# Fitting a nanobody to a DUF1320 protein, one substitution at a time

A glutamate sits among alanines and an isoleucine on one helix of our target, a DUF1320 domain-containing protein from Pseudomonadaceae. Its carboxylate offers hydrogen bond acceptors in an otherwise nonpolar stretch. The binder is a nanobody, numbered sequentially along its chain rather than by an antibody scheme.

Target sequence: MSYANFEDYRNEFGDDDRPSDDAETRVVRAIERASRLADTYIRSNGITVPLTDPVAIGDVRGPVLDIARYNAWPDTDTENLRKRYEDAIAFFEGIAAGKIHLISNGQVTTGSKLTNIRLFRA

Starting nanobody: EVQLQASGGGLVQPGGSLRLSCAASGIDVRDYLLSWYRQAPGKQREVVATIFLLGTTKYQDSVEGRFTISRDMAKNTVYLQMNSLKPEDTAVYFCNALDPLFSGEEYWGQGTQVTVSS

Backbone model:
Amino acid sequence: MSYANFEDYRNEFGDDDRPSDDAETRVVRAIERASRLADTYIRSNGITVPLTDPVAIGDVRGPVLDIARYNAWPDTDTENLRKRYEDAIAFFEGIAAGKIHLISNGQVTTGSKLTNIRLFRA
Amino acid sequence: EVQLQASGGGLVQPGGSLRLSCAASGIDVRDYLLSWYRQAPGKQREVVATIFLLGTTKYQDSVEGRFTISRDMAKNTVYLQMNSLKPEDTAVYFCNALDPLFSGEEYWGQGTQVTVSS
């Protein structure tokens, strides 16, 4: 279960990969791994994973793509790529710490189904 | 090869304390999400505490305020300090390391038994 697809990756980063099946397969696997990593952070705050709300998925898509890009090309380590990766990790760590909240249908998700949501003031 | 070696379990009276240690080799603990899990007889394995890459800690509600997860990067070791132990903390405890990069691999230590009884 992934929070983004290859087209999302291409739309975000442009034509930065080789036009081959190997490149697409590598990116898709990186997105899958990044999505599982995101779930580890998200469920640590009691939120049910995988996410099913399109708004919440949209909120995590960018950070997932940044992690996936950094992971897909391990021999390419530029300051910009590392910075985006670190920012994405900080985003998910902010969710785990309760400092960043996922918003679903106008409600803040805090580790429970909507019927049990507790609001936190960051 | 990656190895996680958990130790420090034992028999303790209610209200007592134990410190579990998980020595890692083949990985650098600063690069991994590190957790302690526990499994009581007849129950599913459950996460007890996690320390994330930037040092954020999270605890299961039933242990918050009593347990502390920490890491010592010089010794490449993860700890669980367990204070004010209760009979319901009786379980086998496992350490876990999750690779946030490339492989997404997850490593488990051998369990260490904690028994809390009068």

That glutamate is the target's E93, and the binder's CDR2 loop starts out hydrogen-bonded to it. CDR1 and CDR3 lie against a second helix, around target L37. Every structure and binding effect here comes from a model, and none has been measured in an experiment.

Each step changes the binder and compares the result with the reference, the best design so far.

## Step 1: L53K, L54A, L98S

With L53K and L54A in CDR2 and L98S in CDR3, predicted affinity falls sharply, and the model cannot place the binder reliably. The three leucines had covered target I89, A90 and E93, and T40. Losing so much nonpolar surface is a plausible cause, though no single substitution can be blamed.

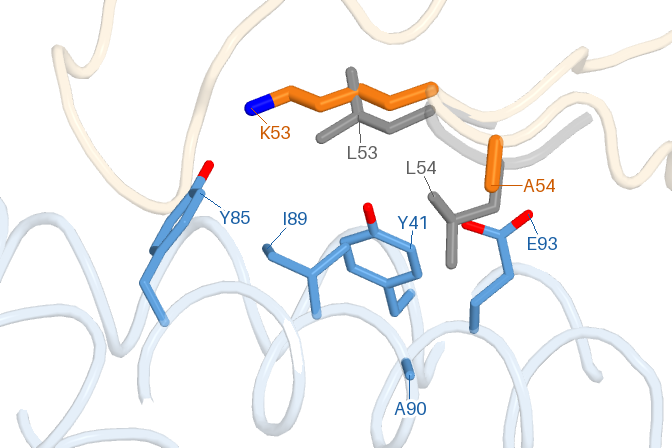
L53K and L54A laid onto the earlier pose near target I89, A90 and E93, with old side chains gray, new ones orange and target residues blue. Only one of the repeated predictions is pictured each time, with dashes for its possible hydrogen bonds; the text goes by what most predictions agree on, which may be fewer bonds.

## Step 2: L53Q

Predicted affinity barely moves with L53Q. The pose shifts, and the glutamine keeps leucine's contact with target I89 while adding a hydrogen bond to Y41. This position seems to accept a polar group, but the starting design stays the reference.

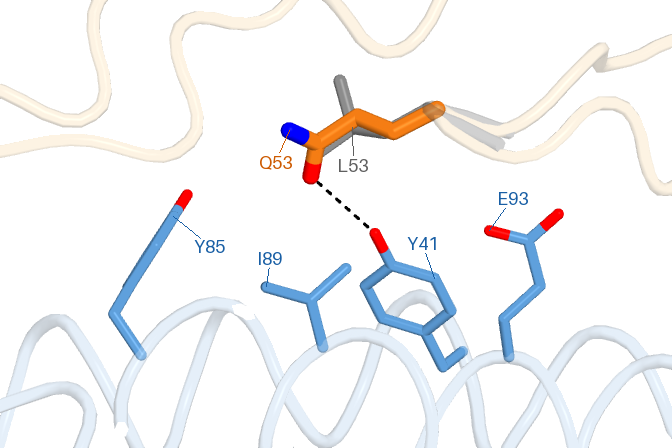
L53Q beside target Y41 and I89.

## Step 3: K58R

K58R, in CDR2, leaves predicted affinity about level. Like lysine, arginine lies against target S44 and A96 and hydrogen-bonds to N45, though its backbone partner is S44 instead of A96. The two long, positive side chains apparently do equivalent work, and lysine stays.

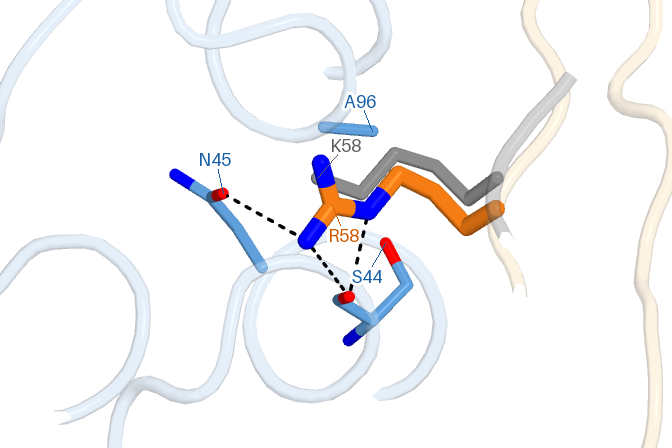
K58R among target S44, N45 and A96.

## Step 4: F52L

F52L makes predicted affinity decrease steeply, leaving no dependable pose. In the reference, this CDR2 ring bridges two helices, touching target Y41 and S44 on one and E93 and A96 on the other. Leucine is also hydrophobic, but probably too small to fill that space.

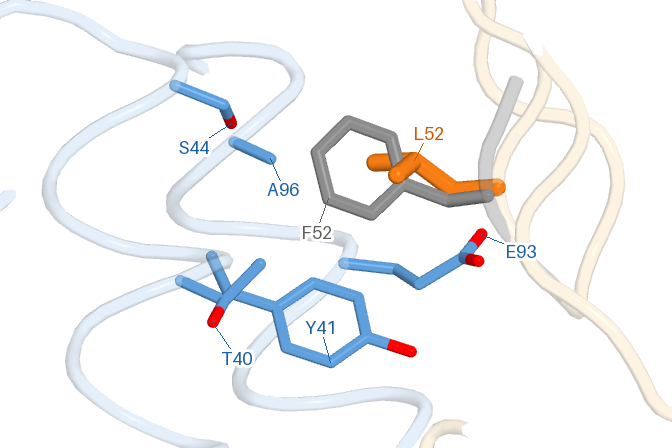
F52L with target Y41, S44, E93 and A96.

## Step 5: P100T

After P100T in CDR3, predicted affinity is essentially unchanged. Threonine rests on target L37 as proline did, while binder L33 loses its own contact there. The proline ring seems dispensable, but the swap is not kept.

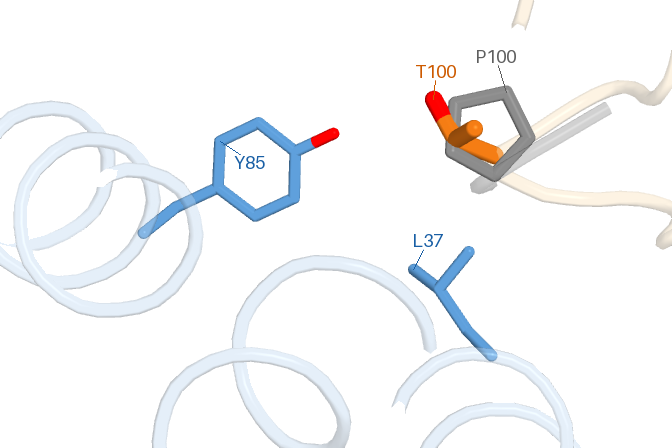
P100T next to target L37.

## Step 6: Y32H, L33V, G104F

Combining Y32H and L33V in CDR1 with G104F in CDR3, predicted affinity rises sharply. Neither residue at 32 makes steady contact. At 33, valine gives up leucine's hold on target L37, T40 and Y41 and only grazes L119. At 104, phenylalanine lies against target R33 and R36, which glycine hardly reached; arginines offer flat, charged faces that suit an aromatic ring.

The pose also shifts. Some contacts go, including binder G55's hydrogen bond to target E93, but binder Y37, V47 and T50 now meet L114 and R118 in the target's C-terminal tail. This step cannot divide the credit, and all three substitutions enter the new reference.

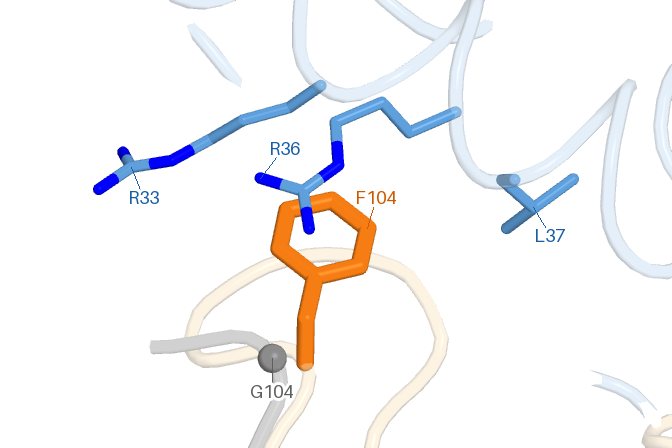
G104F near target R33, R36 and L37, with the old binder laid onto the new pose.

## Step 7: K58P, Y59G, E106P

Predicted affinity falls a long way with K58P and Y59G in CDR2 and E106P in CDR3. Proline at 58 loses lysine's hydrogen bonds to target N45, A96 and K113. Glycine at 59 loses a backbone pairing with target L114, and proline at 106 the salt bridge to R118. The pose shifts and further tail contacts vanish, suggesting that the substitutions together release the tail.

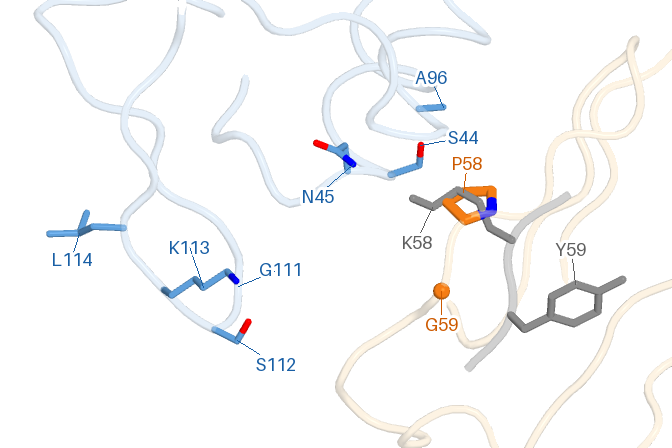
K58P and Y59G near target N45, A96, K113 and L114.

## Step 8: Y59E

Y59E alone brings a large decrease in predicted affinity. The backbone hydrogen bond to target L114 disappears, the pose shifts, and binder Y37, V47 and T50 again lose the tail. Glutamate has the same backbone as tyrosine, so the effect is presumably indirect, perhaps through its charge.

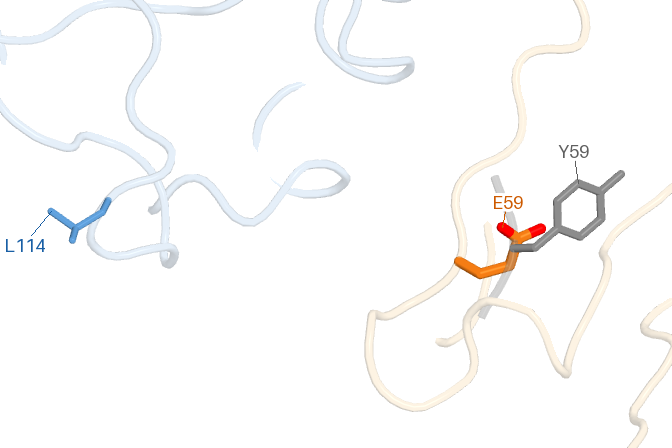
Y59E with target L114.

## Step 9: P100I

Predicted affinity increases with P100I. Proline touched only target L37, whereas isoleucine also reaches T40 and Y41, the patch that binder L33 once covered. Binder F104 gains L37 too, although L53 and L101 lose some contacts. A larger nonpolar side chain seems to fill this spot better, and the design becomes the reference.

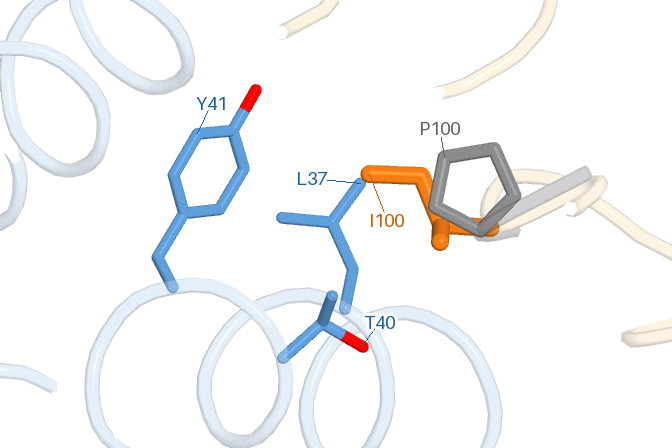
P100I against target L37, T40 and Y41.

## Step 10: Y59F

Y59F has no clear effect on predicted affinity. The backbone bond to target L114 survives, though binder V47 loses touch with I117. The hydroxyl looks unnecessary, and the reference stands.

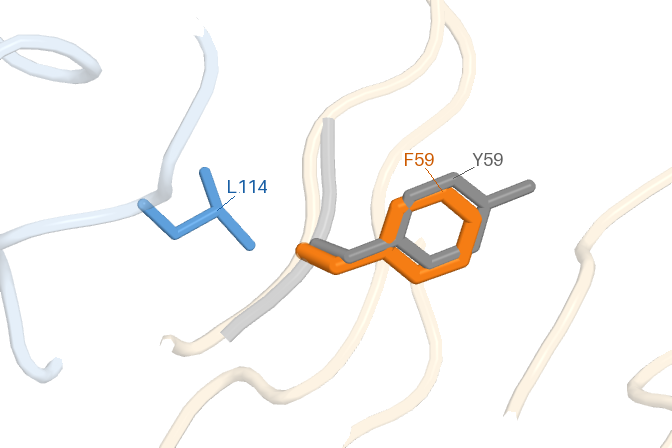
Y59F alongside target L114.

## Step 11: F104T

With F104T, predicted affinity decreases greatly. Phenylalanine spans target R33, R36, L37 and F120, linking helix and tail. Threonine reaches only R33, and its new hydrogen bond there apparently cannot replace that broad coverage.

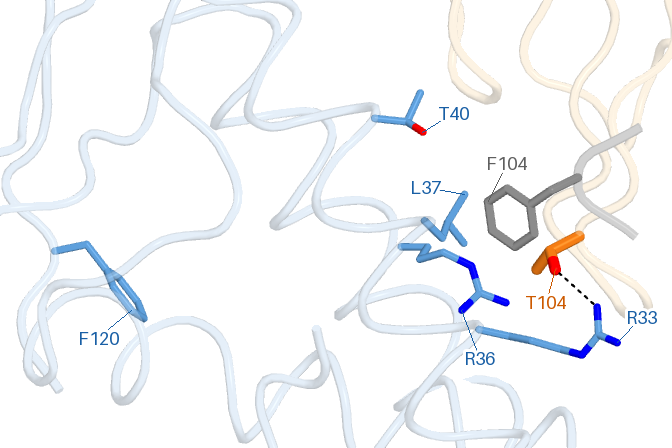
F104T near target R33, R36, L37 and F120.

## Step 12: E106I

Predicted affinity holds steady with E106I. The salt bridge to target R118 goes, as does binder Y37's contact with it, but isoleucine finds target F120. Nonpolar packing may offset the lost charge pair. The reference keeps glutamate.

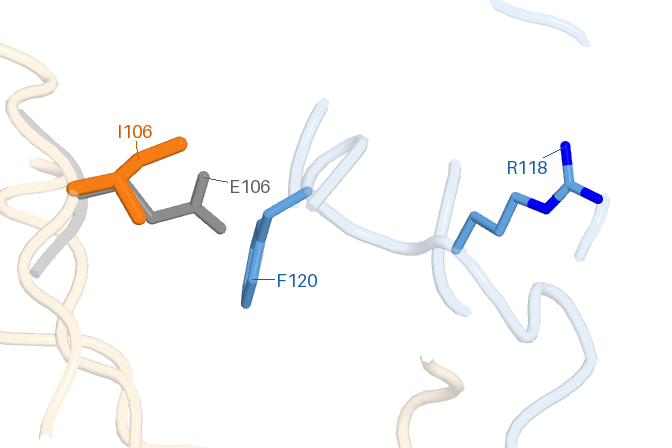
E106I with target R118 and F120.

## Step 13: L54S

Under L54S, predicted affinity falls steeply and no trustworthy pose emerges. Leucine covers target I89, A90 and E93 while its backbone hydrogen-bonds to E93. Serine could make that bond too, so the missing hydrophobic bulk is the likelier cause.

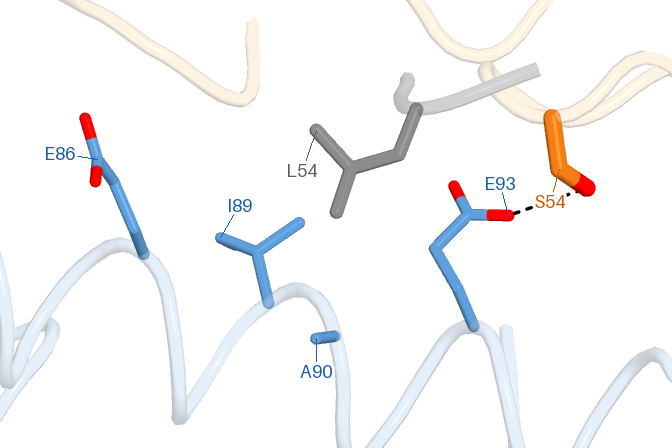
L54S near target I89, A90 and E93.

## Step 14: T56E, Y59F, F104P

T56E and Y59F in CDR2 come with F104P in CDR3, and predicted affinity decreases sharply, with the binder's placement uncertain. T56E puts a negative charge where threonine hydrogen-bonded to target E93, inviting repulsion. F104P removes the aromatic ring from target R33 and R36. Y59F was neutral alone, so either of the others, or both, may be responsible.

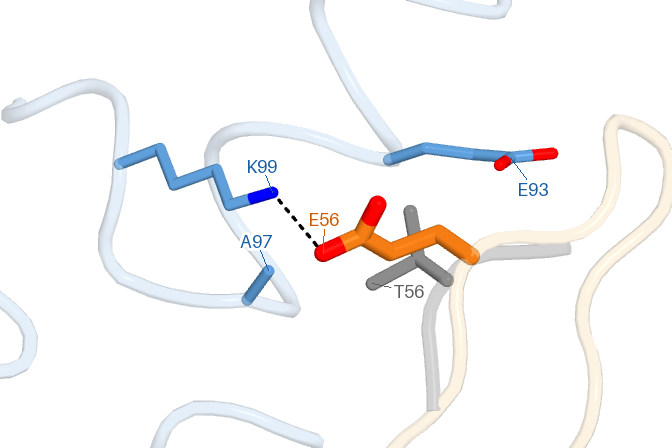
T56E near target E93, A97 and K99.

## Step 15: F102L

F102L leaves predicted affinity much as it was. This CDR3 position trades contact with target N71 for contact with R33, so a ring seems optional here. The reference is unchanged.

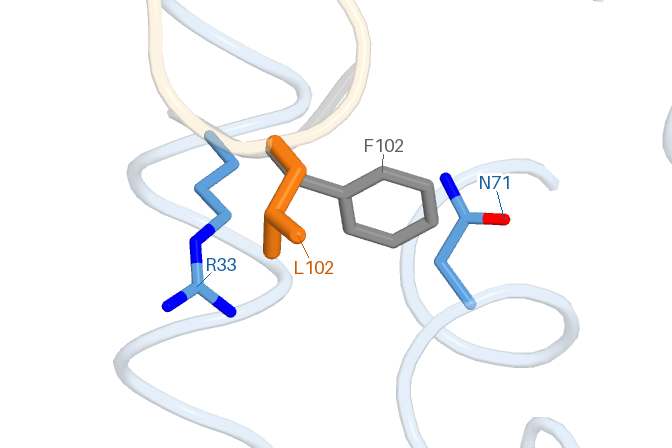
F102L with target R33 and N71.

## Step 16: F104K

Predicted affinity falls heavily with F104K. Lysine keeps none of the ring's contacts, and binder T56 loses its backbone bond to target E93. A positive charge beside target R33 and R36 is probably repelled, on top of the lost packing.

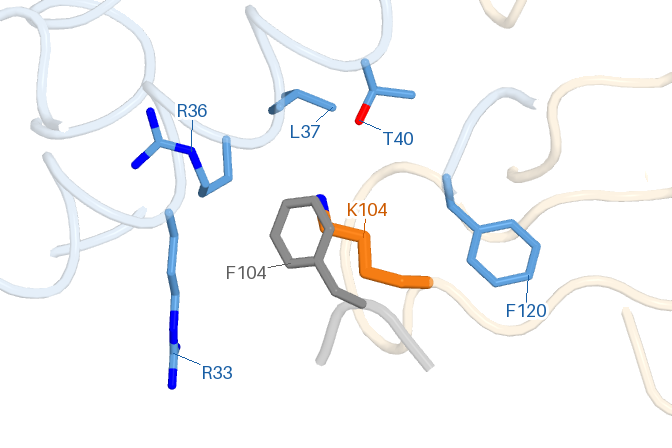
F104K near target R33, R36, L37 and F120.

## Step 17: V33L, I100P, F104G

V33L, I100P and F104G restore three starting residues, and predicted affinity decreases by a wide margin. Binder L33 regains target L37 and T40, but proline touches only L37 and glycine makes no steady contact. H32 is still present, so it evidently cannot sustain the gain alone.

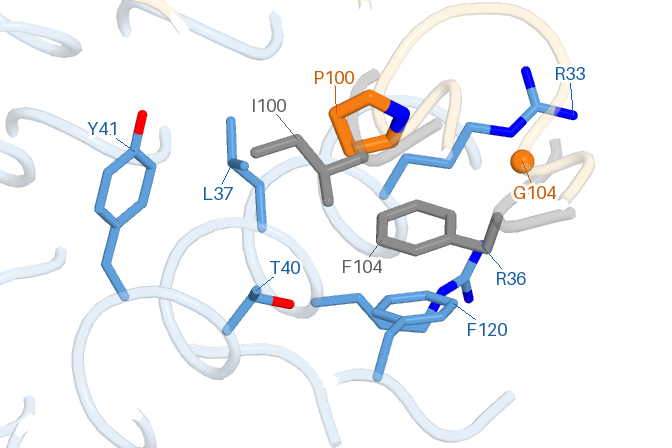
I100P and F104G near target R33, R36, L37, T40, Y41 and F120.

## Step 18: Y59Q

With Y59Q, predicted affinity stays roughly the same, and the reference holds. Glutamine preserves the backbone bond to target L114, so no ring is required. It closely resembles glutamate, which supports charge as the problem in step 8, although that step used an earlier reference.

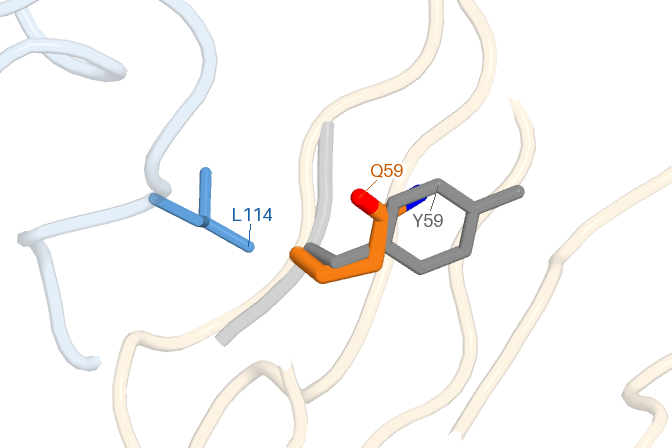
Y59Q beside target L114.

## Step 19: F104W

F104W makes predicted affinity fall, though less than threonine or lysine did. Tryptophan keeps target R36, L37 and F120 but loses R33. The site appears to prefer an aromatic ring, with the larger one fitting less well.

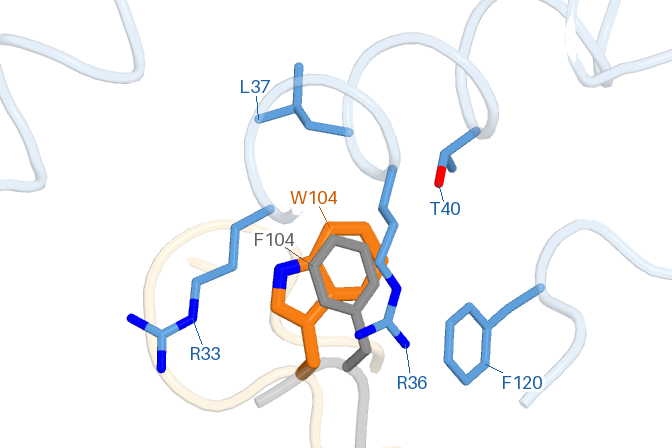
F104W against target R36, L37 and F120.

## What this target wants

The best design is the one from step 9. It carries Y32H, L33V, P100I and G104F, and its predicted affinity is far above that of the start, with a confidently modelled interface.

Final nanobody: EVQLQASGGGLVQPGGSLRLSCAASGIDVRDHVLSWYRQAPGKQREVVATIFLLGTTKYQDSVEGRFTISRDMAKNTVYLQMNSLKPEDTAVYFCNALDILFSFEEYWGQGTQVTVSS

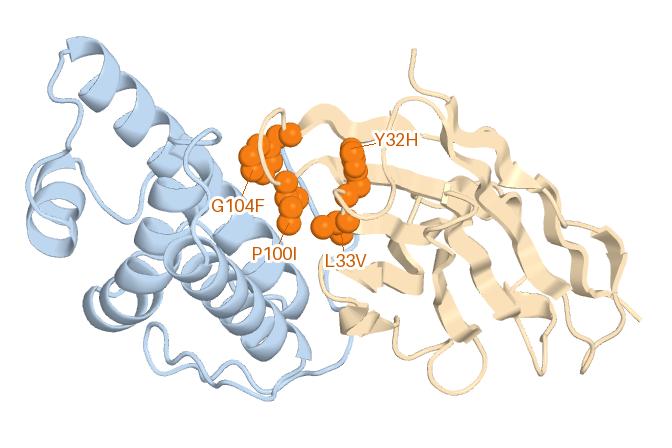
The final complex, with the target pale blue, the binder pale orange and side chains that differ from the start as orange spheres.

The predictions favor well-fitted hydrophobic side chains at four binder positions. Phenylalanine at 104 covers target R33, R36, L37 and F120, and isoleucine at 100 covers L37, T40 and Y41. Phenylalanine at 52 sits on target Y41 and S44, and leucine at 54 on I89, A90 and E93.

Around these, the favored design directs CDR2 backbone groups and the T56 hydroxyl at target E93, and a long positive side chain at 58 toward N45. It also holds the target's tail, using framework residues and a backbone bond from position 59, where tyrosine, phenylalanine and glutamine all serve. Binder positions 53, 102 and 106 each tolerate the one change tested alone.

The predictions argue against shrinking 52 or 54, placing a small, positive or oversized residue at 104, and putting a negative charge at 59. An acid at 56, facing target E93, is also suspect, though it is never tested by itself.